# Mutational analysis of a minibinder against ribonuclease P protein

The target was the ribonuclease P protein component from Eubacteriales.

Target sequence: MQKKYLIKKNSDYRKVYNKGISLSNRYTVIFVYKNNLNLKRLGFSVSKKIGKAVRRNFVRRRMKEICRLNKDWFLNGYDYIFIARKGIDEISYKALKNGMEKLAYRISKHITRET

Starting binder sequence: DEDEDDEDERPLRAGAQRALREARKYVRLRRRRGLSRDEREQFRAMRAVAAERYDPEEIERVYREAA

The predicted pose of the binder on its target:
Amino acid sequence: MQKKYLIKKNSDYRKVYNKGISLSNRYTVIFVYKNNLNLKRLGFSVSKKIGKAVRRNFVRRRMKEICRLNKDWFLNGYDYIFIARKGIDEISYKALKNGMEKLAYRISKHITRET
Amino acid sequence: DEDEDDEDERPLRAGAQRALREARKYVRLRRRRGLSRDEREQFRAMRAVAAERYDPEEIERVYREAA
Repeated sequence: MQKKYLIKKNSDYRKVYNKGISLSNRYTVIFVYKNNLNLKRLGFSVSKKIGKAVRRNFVRRRMKEICRLNKDWFLNGYDYIFIARKGIDEISYKALKNGMEKLAYRISKHITRET
Repeated sequence: DEDEDDEDERPLRAGAQRALREARKYVRLRRRRGLSRDEREQFRAMRAVAAERYDPEEIERVYREAA
């Protein structure tokens, strides 16, 4: 995924966490907030509670790849953050993708409902 | 100096702290009048973010004190 589509700064993550709306399922949380840019940006958080570095990198890479292949789930002008929850490393790629898709659809519905 | 994975962890730590503080709002609201469907979803999300840093017992203690 090109670096321009990634949230890089801690302050931008904090803005999304502090001002954005969120939804969750069993294995992930998604946040969204407007970014005043003409592009979509994605962030990924995988805590040490998930496991050792190899396991965390596996989860992070899998989430990044899912989003890279499915950019149409996301709206331009918004920052989205996915947060891994405990157990996410134990489910299939398909189960993770389906859960993330549902969250992305639902949270985008929330932000367009107010227009 | 931690490894490069800790750069990805720093935002989560800050987010979890804020999520715990924001979740207190929903605990108080739930006790006063209950939560709407959207509010229950937000509360669940905030608790999930807090759980990435805090143990369930710590979270429940904070919730009891806020209620």

All structures and binding outcomes were predictions from modelled interfaces, not measurements.

## Step 1. Positions 12, 22 and 44

Against the starting design, a binder with tyrosine in place of Leu12, serine in place of Glu22 and lysine in place of Arg44 lost on predicted affinity and was discarded. It could not be placed reliably on the target. Leu12 had rested against the target's Ser45, Ser47 and Ile83, while the other two residues made little or no contact. Crowding by the larger ring was therefore a plausible cause, though not an isolated one.

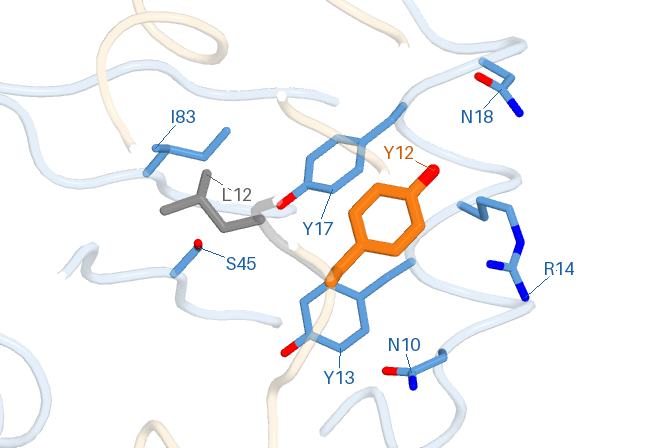
Tyrosine (orange) in place of binder Leu12 (gray), with target residues in blue, including Tyr17, Ser45 and Ile83. Only one of the repeated predictions is pictured each time, with dashes for its possible hydrogen bonds; the text counts only contacts that most of the models share.

## Step 2. Position 18

With glycine in place of Arg18, the complex was predicted to form less readily, and the mutation was dropped. The arginine, in the binder's first helix, had lain against target Asn18, whereas the variant had no dependable binding position. Glycine removed that side chain and may also have weakened the helix.

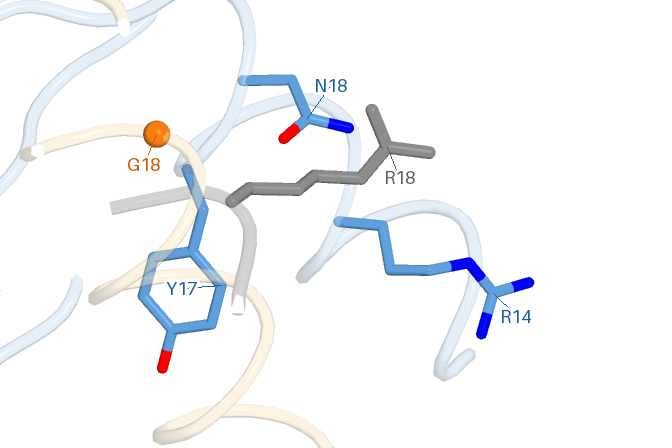
Glycine in place of binder Arg18, with target Arg14, Tyr17 and Asn18.

## Step 3. Position 11

With leucine in place of Pro11, the binder's modelled hold tightened, and this variant became the current lead. Both residues contacted target Asn10 and Tyr13, but the binder shifted. Its Glu4 gained salt bridges to target Arg60 and Lys64, and its Arg18 a hydrogen bond to the backbone of target Gly20, while the second helix lost contacts with target Leu23, His110 and Arg113. Leucine, which has the backbone amide hydrogen that proline lacks, may have let the first helix settle more favorably.

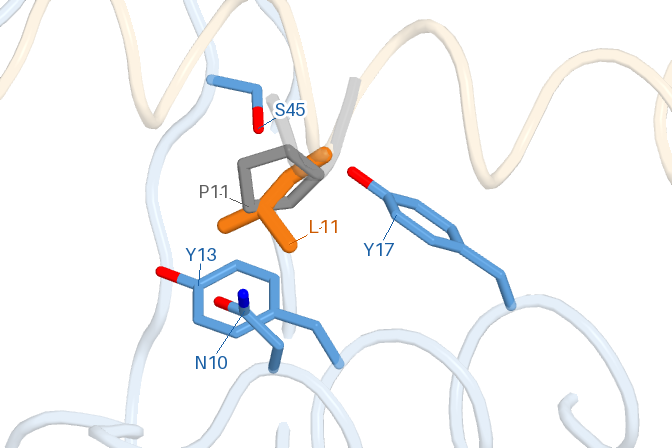
Leucine in place of binder Pro11, with target Asn10, Tyr13, Tyr17 and Ser45.

## Step 4. Position 14

Once isoleucine stood in place of Ala14, binding was expected to increase relative to the current lead, and the mutation was kept. This first-helix position still lay against target Arg14. The larger side chain probably covered more of that arginine's hydrocarbon stem, outweighing a lost salt bridge between binder Glu4 and target Arg60.

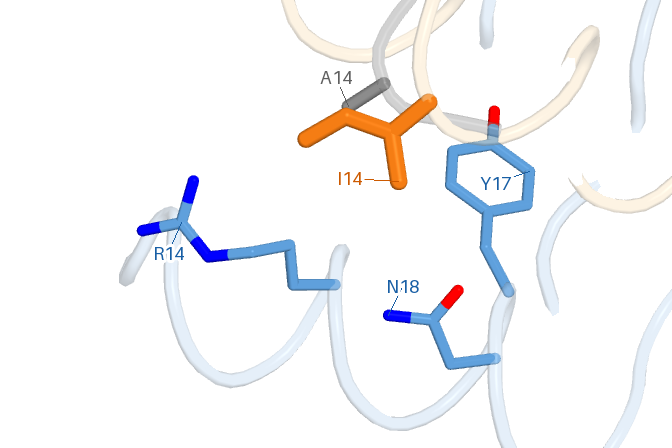
Isoleucine in place of binder Ala14, with target Arg14, Tyr17 and Asn18.

## Step 5. Positions 52 and 53

Checked in silico, alanine in place of Glu52 with isoleucine in place of Arg53 looked like an upgrade, and both were carried forward. At the end of the second helix, Glu52 had leaned on and hydrogen-bonded to target Ser47; alanine bonded to it through the binder's backbone. Ile53 grazed target Lys49, where arginine had made no lasting contact. Elsewhere, binder Glu9 gained a hydrogen bond to the backbone of target Lys48. Removing a positive charge near a lysine may have helped, but neither mutation was tested alone.

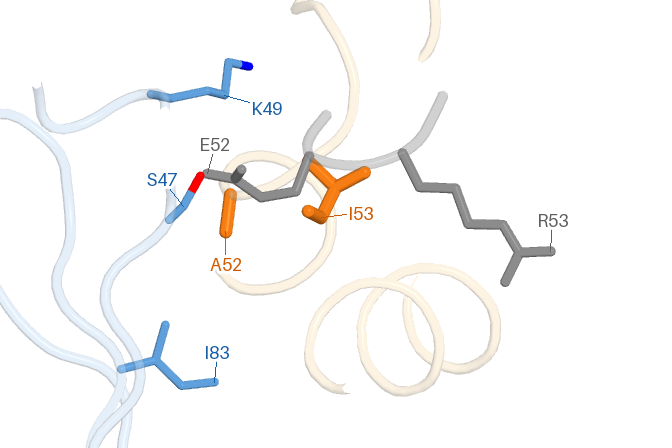
Alanine and isoleucine in place of binder Glu52 and Arg53, with target Ser47, Lys49 and Ile83.

## Step 6. Positions 18, 44 and 48

Against the current lead, a variant with phenylalanine in place of Arg18, leucine in place of Arg44 and aspartate in place of Ala48 lost heavily on predicted affinity and was rejected. The ring contacted target Tyr17, Asn18 and Phe31 but could not reproduce arginine's hydrogen bonds to the target backbone at Tyr17 and Gly20. Leu44 lost a marginal contact with target Ser24, and Asp48 formed a salt bridge with target Arg85. The missing hydrogen bonds were a likely cost, although burying the aspartate could also have contributed.

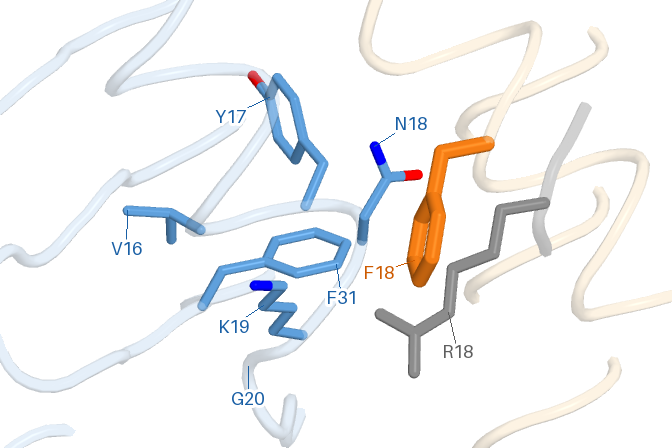
Phenylalanine in place of binder Arg18, with target Tyr17, Asn18, Gly20 and Phe31.

## Step 7. Positions 5, 14 and 46

Upon introduction of tyrosine in place of Asp5, methionine in place of Ile14 and leucine in place of Met46, the complex was predicted to form less readily, so none was kept. Tyr5 hydrogen-bonded to target Asn57 but gave up salt bridges to target Arg56 and Arg60. Met14 reached target Tyr17 as well as Arg14, while Leu46 lost touch with target Phe31. The lost charge pairing or the lost nonpolar contact could each have been responsible.

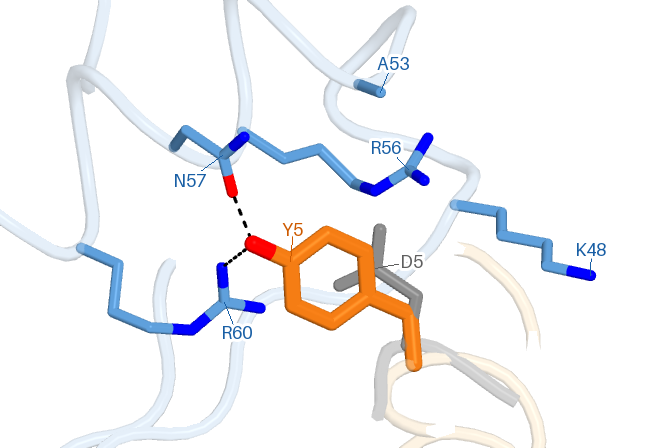
Tyrosine in place of binder Asp5, with target Arg56, Asn57 and Arg60.

## Step 8. Positions 5, 53 and 54

With glutamate in place of Asp5, serine in place of Ile53 and alanine in place of Tyr54, the computed hold loosened, and the current lead stood. Glu5 paired with target Arg56 but no longer with Arg60, suggesting that side-chain length mattered as well as charge. Binder positions 53 and 54 kept their contacts with target Lys49, though their smaller side chains may have shared in the decline.

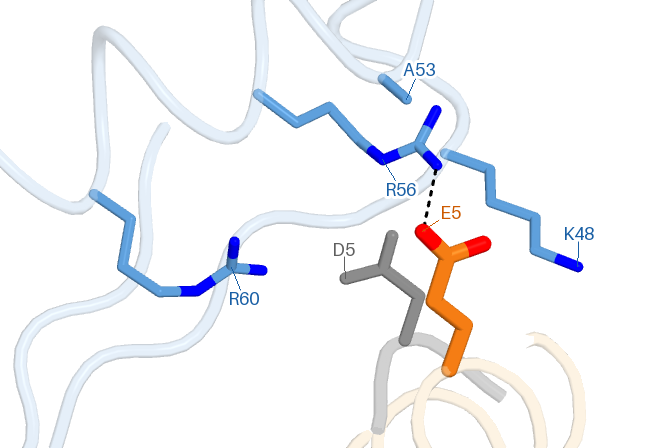
Glutamate in place of binder Asp5, with target Lys48, Ala53, Arg56 and Arg60.

## Step 9. Position 25

Once arginine stood in place of Lys25, binding was expected to stay about level with the current lead, which was retained. Neither side chain made a persistent target contact from this first-helix position, and the charge was conserved.

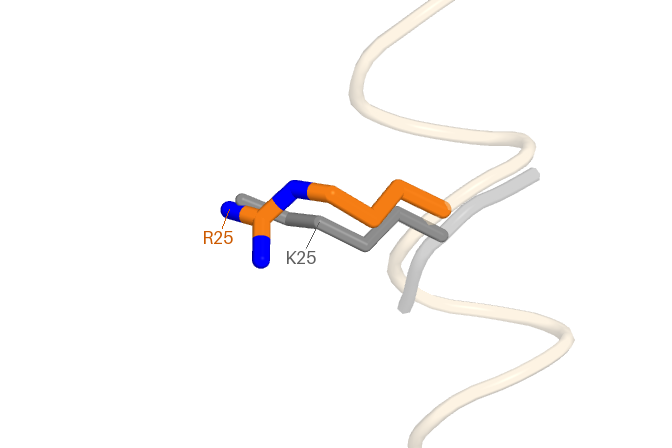
Arginine in place of binder Lys25, with no target residue near enough to be drawn.

## Step 10. Position 11

In the model, isoleucine in place of Leu11 looked like a downgrade and was dropped. It still met target Asn10 and Tyr13 and even added Tyr17, so the contacts did not explain the result. Isoleucine branches closer to the backbone, which may have suited this part of the helix less well.

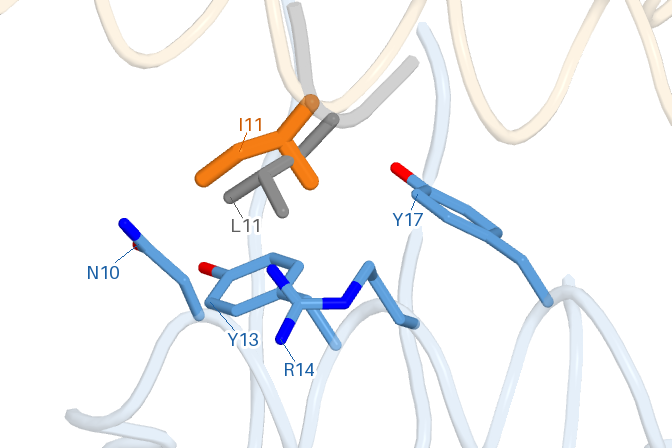
Isoleucine in place of binder Leu11, with target Asn10, Tyr13, Arg14 and Tyr17.

## Step 11. Position 9

Against the current lead, methionine in place of Glu9 roughly tied on predicted affinity and was not adopted. The hydrogen bond to the backbone of target Lys48 disappeared, but methionine lay along target Ser47 and Lys48. The added packing apparently offset the polar loss.

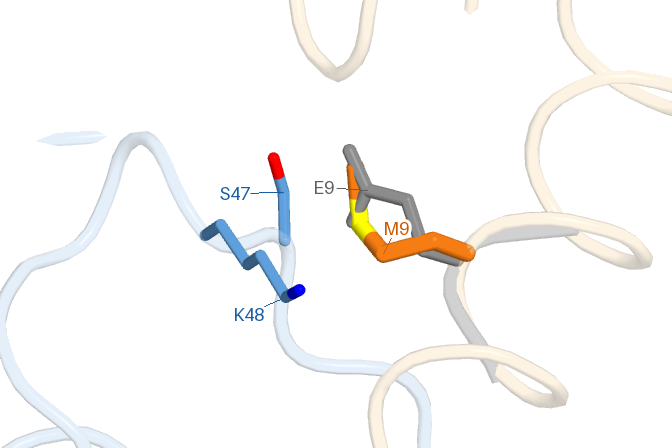
Methionine in place of binder Glu9, with target Ser47 and Lys48.

## Step 12. Position 44

With lysine in place of Arg44, the complex was predicted to form about as readily, and arginine stayed. Both residues only brushed target Ser24 from the second helix. This tolerance suggested that the same mutation had not driven the loss in step 1, although the background differed.

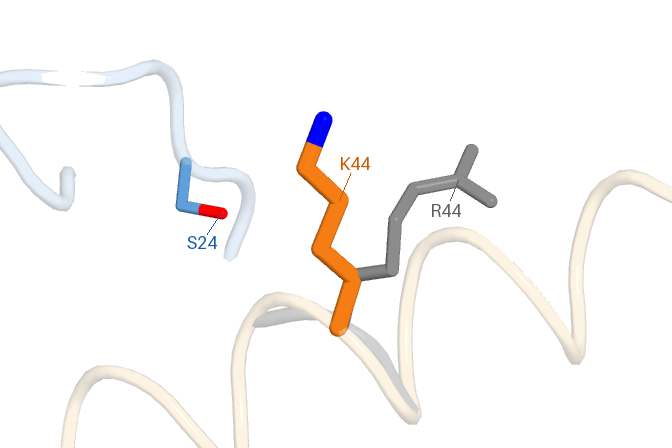
Lysine in place of binder Arg44, with target Ser24.

## Step 13. Positions 12, 45 and 51

With valine in place of Leu12, leucine in place of Ala45 and tryptophan in place of Ala51, the modelled hold loosened greatly, and the variant was discarded. No reliable bound arrangement emerged. In the current lead, Leu12 reached target Tyr17, Ser47 and Ile83, Ala45 sat against target Ser22 and Leu23, and the backbone of Ala51 bonded to target Lys49. Valine may have been too short, or either alanine replacement too bulky; these effects could not be separated.

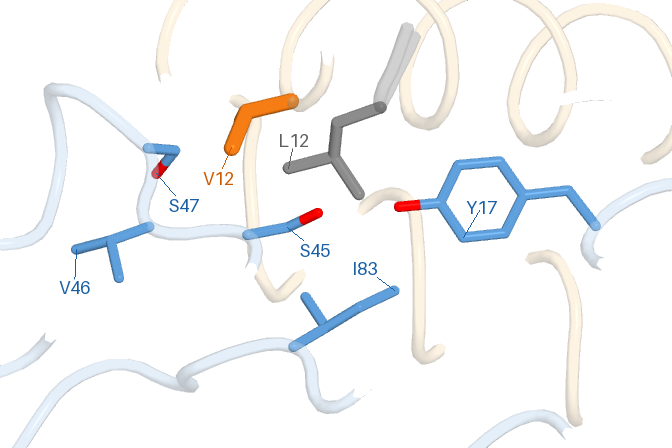
Valine in place of binder Leu12, with target Tyr17, Ser45, Ser47 and Ile83.

## Step 14. Position 41

Once phenylalanine stood in place of Glu41, binding was expected to decrease, so the current lead remained. From the second helix, glutamate had rested on target Leu23 and formed a salt bridge with target Arg106. The ring only skimmed both, apparently offering too little to replace the charge pair.

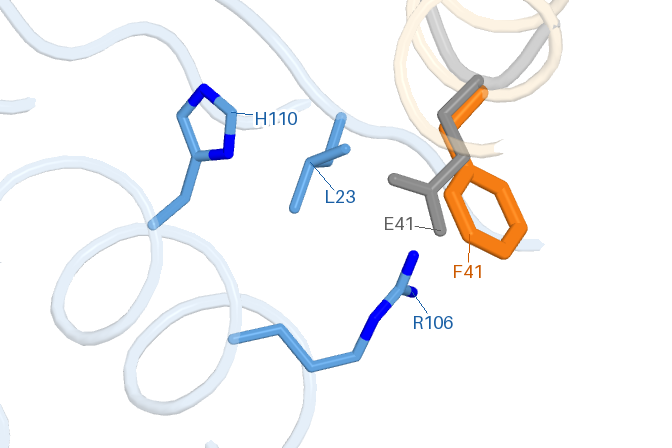
Phenylalanine in place of binder Glu41, with target Leu23, Arg106 and His110.

## Step 15. Positions 19, 25 and 62

Checked computationally, glycine in place of Ala19, arginine in place of Lys25 and alanine in place of Val62 together looked like an upgrade and gave the new lead. None of these positions, in the first and third helices, steadily contacted the target before or after. Binder Leu12 exchanged target Tyr17 for Ser45, and binder Gln42 gained target Ile21, while contacts with target Leu23 and Val29 were lost. The helices may have resettled, but the contacts gave no clear explanation. Arg25 alone had been neutral, which hinted at the other mutations or the combination.

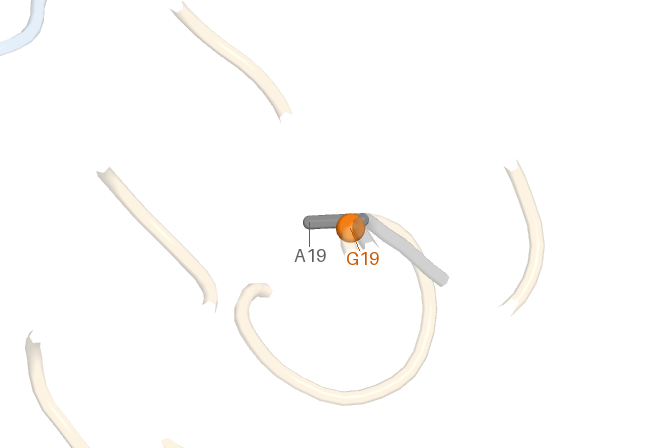
Glycine in place of binder Ala19, with no target residue near enough to be drawn.

## Step 16. Position 18

Against the current lead, histidine in place of Arg18 lost on predicted affinity and was rejected. Histidine stayed against target Asn18 and bonded to its backbone, but the bonds to the target backbone at Tyr17 and Gly20 were gone. Like glycine and phenylalanine, it probably lacked arginine's combination of reach and hydrogen-bond donors.

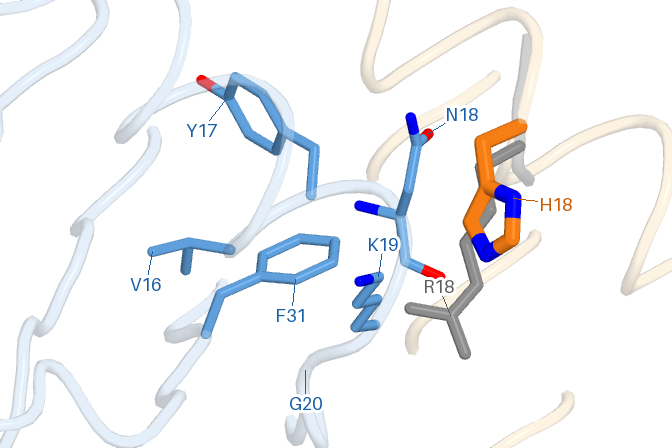
Histidine in place of binder Arg18, with target Tyr17, Asn18 and Gly20.

## The best design and the target's preferences

The best design came from step 15 and was predicted to bind far better than the start. Its acquired residues were Leu11, Ile14, Gly19, Arg25, Ala52, Ile53 and Ala62.

Final sequence: DEDEDDEDERLLRIGAQRGLREARRYVRLRRRRGLSRDEREQFRAMRAVAAAIYDPEEIERAYREAA

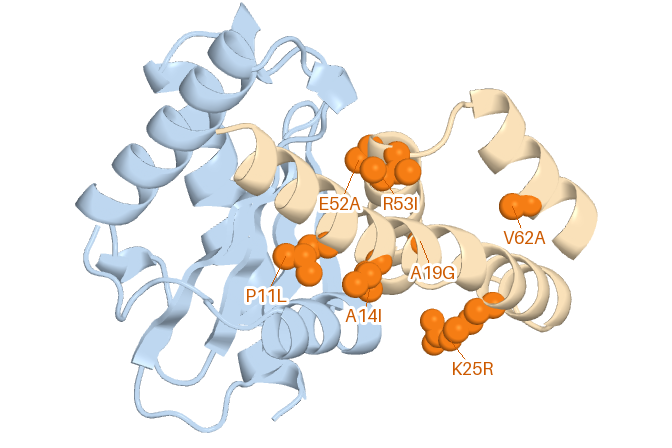
The final complex, with the target pale blue, the binder pale orange and side chains that differ from the start as orange spheres.

In the binder's first helix, the predictions favored leucine at 11 against target Asn10 and Tyr13, isoleucine at 14 against target Arg14, and arginine at 18 to bond with the target backbone. In the second helix, they favored glutamate at 41 opposite target Arg106. Single mutations supported each preference.

Combined mutations pointed less firmly to aspartate at 5 for target Arg56 and Arg60, leucine at 12 for target Ile83, methionine at 46 for target Phe31, and alanines at 45, 48 and 51. The binder's backbone at 51, 52 and 54 engaged target Ser47 and Lys49, while its positions 9, 25 and 44 tolerated the single replacements tried. The predictions argued against proline or isoleucine at 11, shorter side chains at 18, aromatic rings in place of the acids at 5 and 41 and, more tentatively, added bulk where alanines met the target.